# A minibinder on the phosphatase KdsC

The starting design is a helical minibinder of 64 residues that lays its second helix and its N-terminal tail against bacterial 3-deoxy-D-manno-octulosonate 8-phosphate phosphatase, KdsC. Every structure and every effect on binding described here is a computational prediction rather than a measurement.

Target sequence: MRSIKHNDTSANSALRRRARKIRIVLMDVDGVLTDGKIVVCAEDGGGMADIKLFHAHDGVGLKLAKQMGLVTGVISGRRSPATAKRAIELGMDFVLQGQENKLSAYEQVLKQTGATDEQVCYIGDDLPDLPILRRVGLAVSVPNAALEVKKSAHYITDRLGGEAAVREVIEMILKAKGQWREAVGTFMIGAE

Starting design: MYIKAMTNESLLAEFKTALDKVKQGKGHLNDVAIYIIALEHRKDKSPEFEKYKKEYEEEKKKAQ

Predicted structure:
Amino acid sequence: MRSIKHNDTSANSALRRRARKIRIVLMDVDGVLTDGKIVVCAEDGGGMADIKLFHAHDGVGLKLAKQMGLVTGVISGRRSPATAKRAIELGMDFVLQGQENKLSAYEQVLKQTGATDEQVCYIGDDLPDLPILRRVGLAVSVPNAALEVKKSAHYITDRLGGEAAVREVIEMILKAKGQWREAVGTFMIGAE
Amino acid sequence: MYIKAMTNESLLAEFKTALDKVKQGKGHLNDVAIYIIALEHRKDKSPEFEKYKKEYEEEKKKAQ
Repeated sequence: MRSIKHNDTSANSALRRRARKIRIVLMDVDGVLTDGKIVVCAEDGGGMADIKLFHAHDGVGLKLAKQMGLVTGVISGRRSPATAKRAIELGMDFVLQGQENKLSAYEQVLKQTGATDEQVCYIGDDLPDLPILRRVGLAVSVPNAALEVKKSAHYITDRLGGEAAVREVIEMILKAKGQWREAVGTFMIGAE
Repeated sequence: MYIKAMTNESLLAEFKTALDKVKQGKGHLNDVAIYIIALEHRKDKSPEFEKYKKEYEEEKKKAQ
């Protein structure tokens, strides 16, 4: 079995062909947009603290994805106001939380957008992501993911979840589409 | 939620639906919070939004 991540020209071409077809980038939150750590307070009422550490480079990357016409969204089993706030701030199209069955949420995205599996990139880190990862046209894992997730991925990022892994994927997709120079140029338009 | 496709009117309707489920013991407060965040981002100033926000805060206090 050959590794897609090695310096193999045919494997790199296959990855670029997958990335070129992508219309939609969906991702998990914990372990992908964050490093996966959970804050728990042992207070009366039994609540969890809703604190998340997002990487700023992912934020810029996701805004560029939107500017270049990609649909973006999160699918999470948790119900986090912090996630909602971040996703809305970044202009994400889909904020799907409280999802016991992530595959059902994924199918709603396809229905709403008219997209096919081949047009979706999914970035995951843990076992609940597997049903989606096995279907999408570009399945992506982070290095701090479960072994089973890494085995199912077409691409494993160099950057960790919570450490700009999502930005890396956005760059790869936009470069494959020939859109990266244009995307960067949007920050140069006002610099006369 | 497919936020980009929703009007403020549809967000308000979903907010009320989610809030009613919480009042019936069938919903989650954090499912309601997303509508507040979305409507504030859109700078909605309707009386319905302010009414539902007050009802949300009342339910939040009951859960404490």

The binder's tail runs along a target strand, with backbone hydrogen bonds from M1 to the target's V95 and from I3 to its D93. Binder helix 2 presents A33, I34, I37 and H41 to a patch formed by the target's P81, A84, K85, I88 and V95. Near the start of that helix, the binder's H28, N30 and D31 gather around the target's R79.

Each step makes substitutions in the incumbent, the best design so far, and is judged against it. Residue numbers above 64 always belong to the target.

## The start of helix 2

Incorporating N30G and D31P is predicted to reduce affinity sharply. In the incumbent, N30 hydrogen-bonds to the backbone of the target's R79 and rests against R79 and P81, while D31 forms a salt bridge with R79. The variant has no reliable pose to inspect, but glycine gives up the side chain and proline the charge, so the hold on the arginine probably suffers twice. The starting design stays.

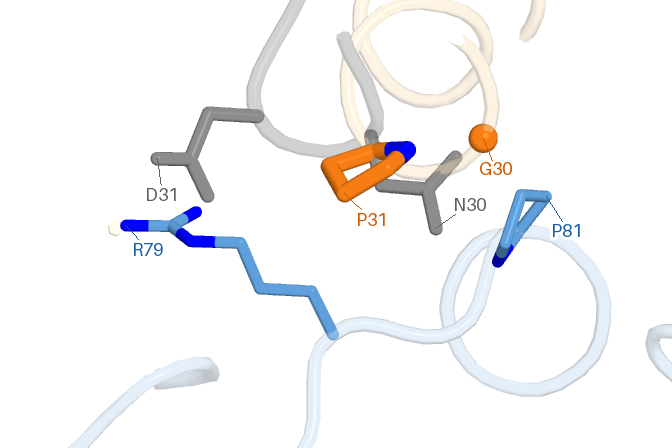
N30G and D31P beside R79 and P81, with old side chains in gray, new ones in orange and target residues in blue. Here and below, any dashes link polar atoms that lie close in one sampled model; a bond that most other predictions lack is treated as absent in the text.

Under N30F and A33K, the modelled interface becomes much weaker. Both original residues lie against the target's P81, and the variant cannot be placed with confidence. Phenylalanine lacks the polar group of N30, and lysine puts a long, charged chain where a methyl group sufficed. Either could be responsible, and neither is kept.

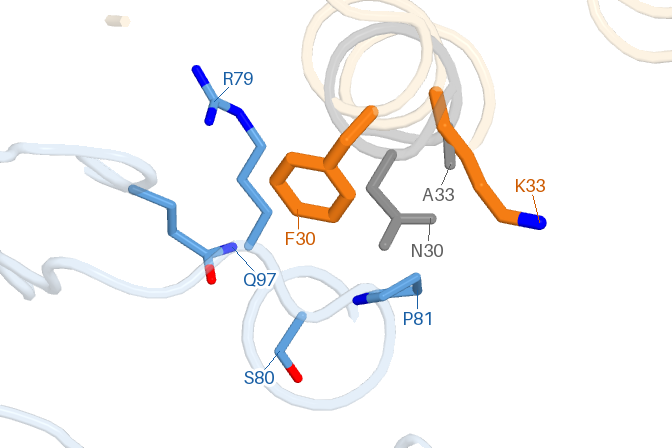
N30F and A33K with the target's R79, S80, P81 and Q97.

## The tail and the loop before helix 2

The variant carrying I3S, H28Y and Y52Q is expected to associate far more readily than the incumbent, and takes its place. I3 had touched the target's I88 and V95 and paired with the backbone of D93; S3 lies against F94 instead. The pose shifts. M1 gives up its hydrogen bond to V95 and settles on F94, L96 and Q108, while Y2 leaves D93 and F94.

Y28 leans on R79 as the histidine did, and position 52, in helix 3, has no lasting target contact either way. My inference is that the small serine lets the tail find a better register, although the step cannot separate the three substitutions.

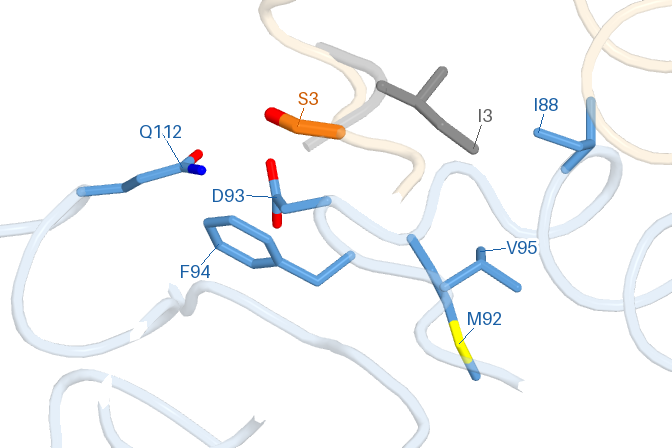
I3S beside the target's I88 and residues M92 to V95.

S3K, Y28F and N30D together may render the binder much less potent, by this prediction, and are set aside. No dependable pose emerges. Lysine could crowd the spot where S3 meets F94, phenylalanine removes a hydroxyl near R79, and aspartate cannot donate the hydrogen bond that N30 makes to that residue's backbone. The loss cannot be assigned to any one of them.

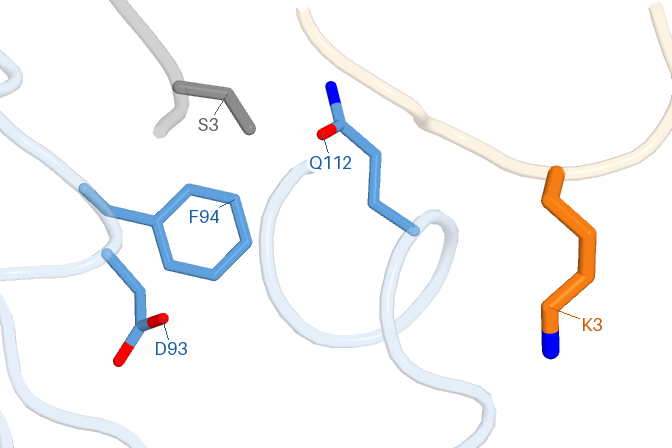
S3K laid onto the earlier design's pose, near D93, F94 and Q112.

## Helix 3 and the middle of helix 2

Incorporating K61R leaves predicted affinity essentially unchanged. Neither side chain makes a persistent contact with the target from this position in helix 3, and the charge is conserved. The incumbent keeps its lysine.

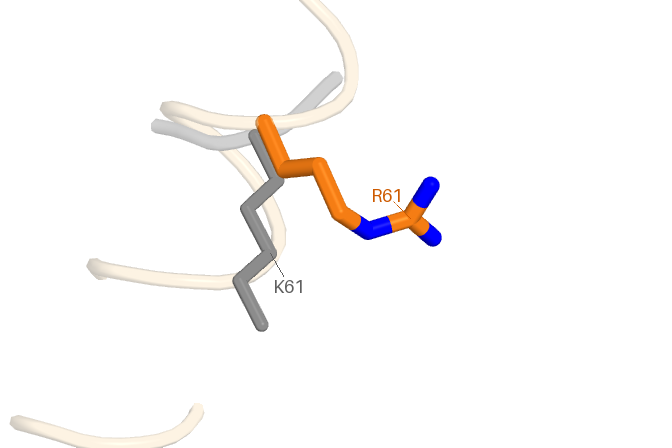
K61R, with no target residue close enough to be drawn.

Under I34L, the computed interface becomes stronger, and the leucine is carried forward. In the incumbent, I34 touches the target's A84, I88 and V95. L34 retains only A84 and V95, and the binder's I37 also loses touch with I88, so the contacts do not explain the gain. Leucine is generally more comfortable in a helix than the beta-branched isoleucine, which may contribute.

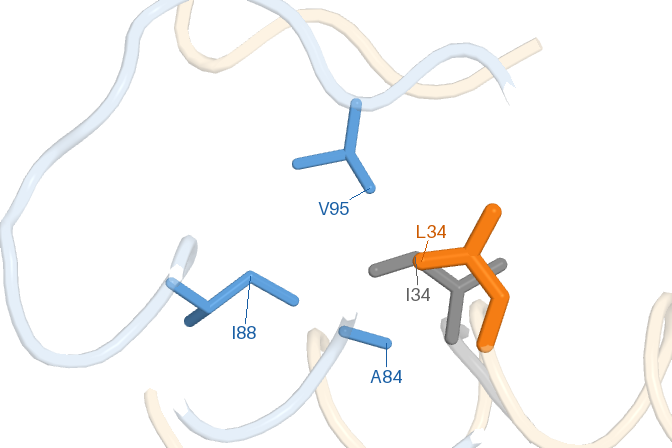
I34L against A84, I88 and V95.

## Around the strand edge and R79

With Y2R and A38E, the binder is predicted to associate far less readily, and the incumbent stands. By now Y2 lies across the target's I88 and V95, roughly where I3 began, and makes the backbone hydrogen bond to V95. A38 just grazes I88. The variant yields no trustworthy pose, plausibly because both substitutions bring charge to a hydrophobic patch.

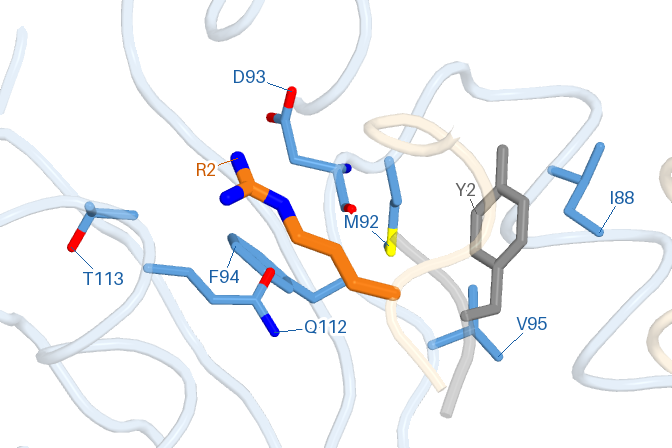
Y2R laid onto the earlier design's pose, with I88, M92 to V95, Q112 and T113.

Y2M alone is expected to make the binder much less potent, and it is dropped. Methionine is hydrophobic and could in principle keep the backbone bond to V95, yet the pose becomes uncertain. A flexible chain seems a poor replacement for the broad tyrosine ring over I88 and V95.

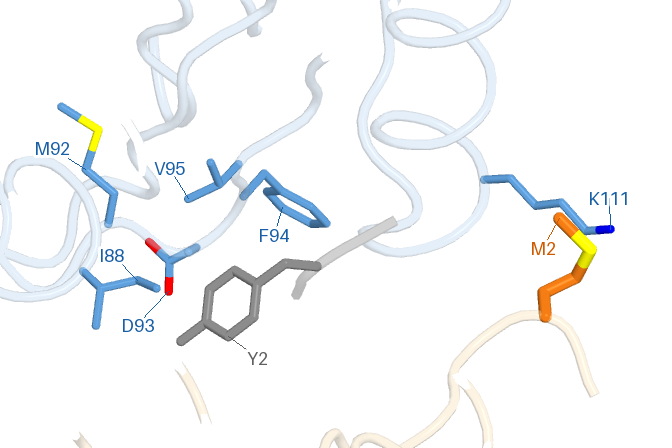
Y2M laid onto the earlier design's pose, with I88, M92 to V95 and K111.

Incorporating K4I and D31N brings a large drop in predicted affinity, so neither is retained. K4 sits against the target's D93 and pairs with its backbone, while D31 supplies the salt bridge to R79. Without a credible pose I can only infer the cause: each substitution removes a charge beside an opposite charge on the target, and isoleucine may also sit awkwardly in the tail.

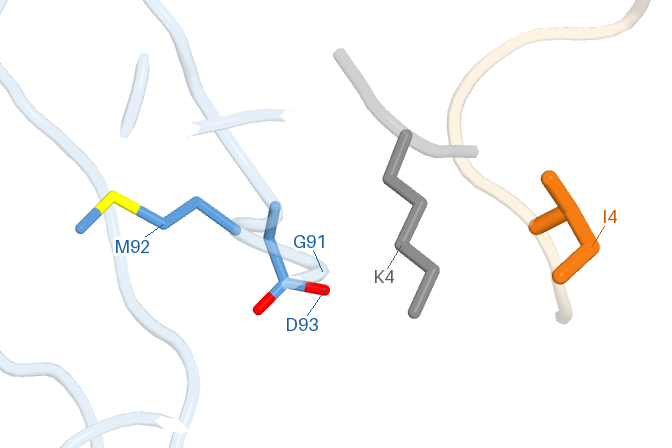
K4I laid onto the earlier design's pose, beside G91, M92 and D93.

Under Y28I and L34F, the interface is computed to become far weaker, and the incumbent is unchanged. The variant finds no convincing placement. Isoleucine removes the flat ring that Y28 offers to the target's R79, while phenylalanine may be too bulky for the space leucine fills against A84 and V95. Their separate effects are unknown.

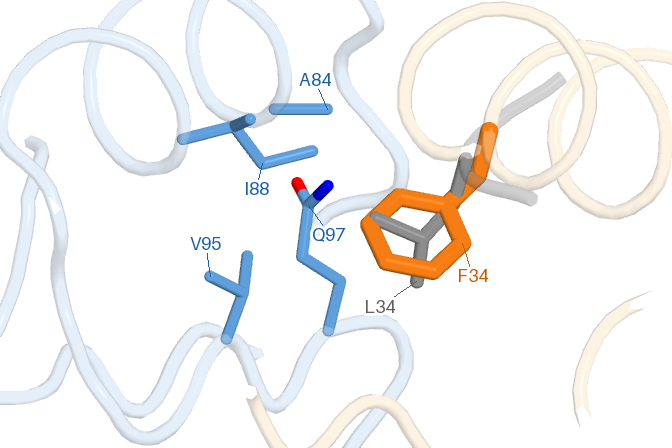
L34F with the target's A84, I88, V95 and Q97.

The F15L and N30D variant is predicted to associate more readily, and becomes the incumbent. Position 15, in helix 1, has no sustained target contact before or after, so any effect there is presumably on the binder's own fold. D30 stays against R79 and P81 but loses the hydrogen bond to the R79 backbone.

An extra negative charge may suit the arginine, although no new salt bridge appears and the credit cannot be divided. N30D was also part of the unfavorable step with S3K and Y28F, so the trouble there probably came from those partners or from the combination.

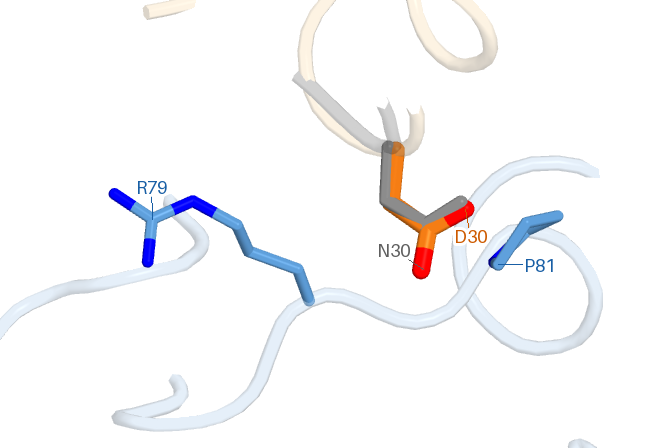
N30D beside R79 and P81.

## The N-terminal residues

Y2K is expected to leave the binder far less potent, and the tyrosine stays. The incumbent's ring covers the target's I88 and V95, whereas the lysine variant has no well-defined pose. As with methionine, a narrow, flexible chain probably covers that surface poorly, and here it carries a charge as well.

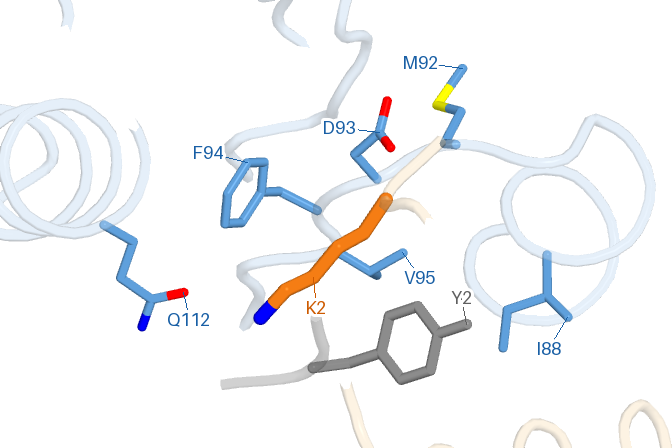
Y2K laid onto the earlier design's pose, with I88, M92 to V95 and Q112.

Incorporating Y2I lowers predicted affinity steeply, and it is not adopted. Here there is a pose to read. I2 keeps the backbone hydrogen bond to the target's V95 but loses the side-chain contacts with I88 and V95, and the binder's L34 loses V95 too. Backbone pairing alone appears insufficient, and the tyrosine may help hold the tail and helix 2 on their shared patch.

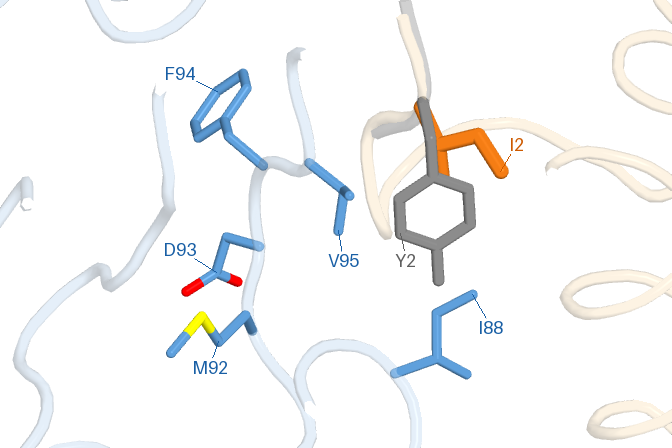
Y2I beside I88 and M92 to V95.

Under M1Q, the modelled interface becomes much weaker, so the methionine remains. M1 nestles among the target's F94, L96, Q108 and Q112, and with glutamine the binder cannot be positioned reliably. The two side chains are similar in length, which suggests that what counts is a nonpolar surface against F94 and L96.

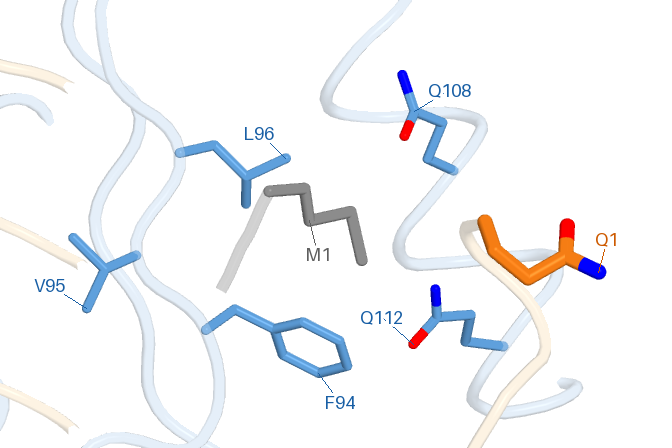
M1Q laid onto the earlier design's pose, with F94, V95, L96, Q108 and Q112.

With Y2F and D31S, the binder is predicted to associate much less readily, and the incumbent holds. Phenylalanine preserves the ring that covers I88 and V95 but lacks the hydroxyl, while serine cannot form the salt bridge to R79. The pose is too uncertain to interpret, so this step does not establish that the hydroxyl matters; the change at position 31 could be enough.

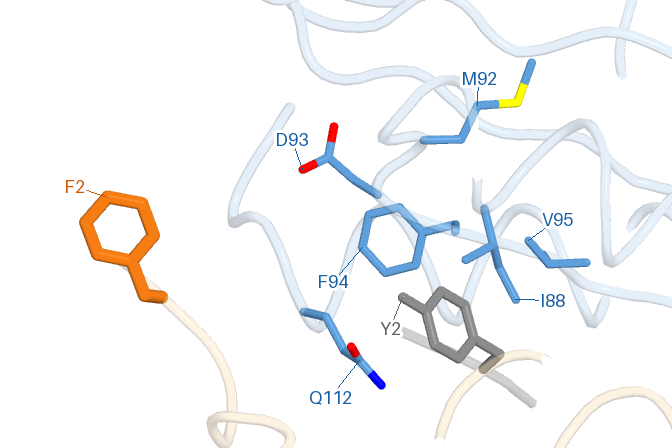
Y2F laid onto the earlier design's pose, with I88, M92 to V95 and Q112.

## The whole interface

The best design carries I3S, F15L, H28Y, N30D, I34L and Y52Q. It has a confidently modelled interface and is predicted to bind far better than the starting design.

Final design: MYSKAMTNESLLAELKTALDKVKQGKGYLDDVALYIIALEHRKDKSPEFEKQKKEYEEEKKKAQ

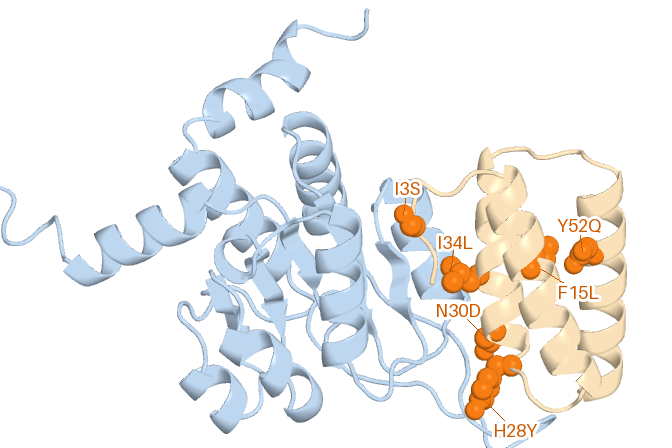
The final complex, with the target in pale blue, the binder in pale orange and side chains that differ from the start as orange spheres.

The predictions favor a tail paired with the target's strand edge through the backbones of binder positions 2 and 4. The clearest side-chain preferences, each tested alone, are the nonpolar M1 against the target's F94 and L96, and Y2 over I88 and V95. The small S3 and the K4 beside D93 accompany this arrangement, though neither was isolated.

On helix 2, the predictions favor leucine at 34 against V95, with A33, I37 and H41 covering the target's helix from P81 to I88. Around R79 the preferred set is an aromatic Y28 and the acidic D30 and D31, with D31 making the salt bridge.

They disfavor a polar glutamine at position 1 and flexible or aliphatic replacements for Y2. With less certainty, since these changes always came with others, they also argue against losing the charge at 31, adding bulk at 30 or 34, and placing long or charged side chains at 3, 33 or 38.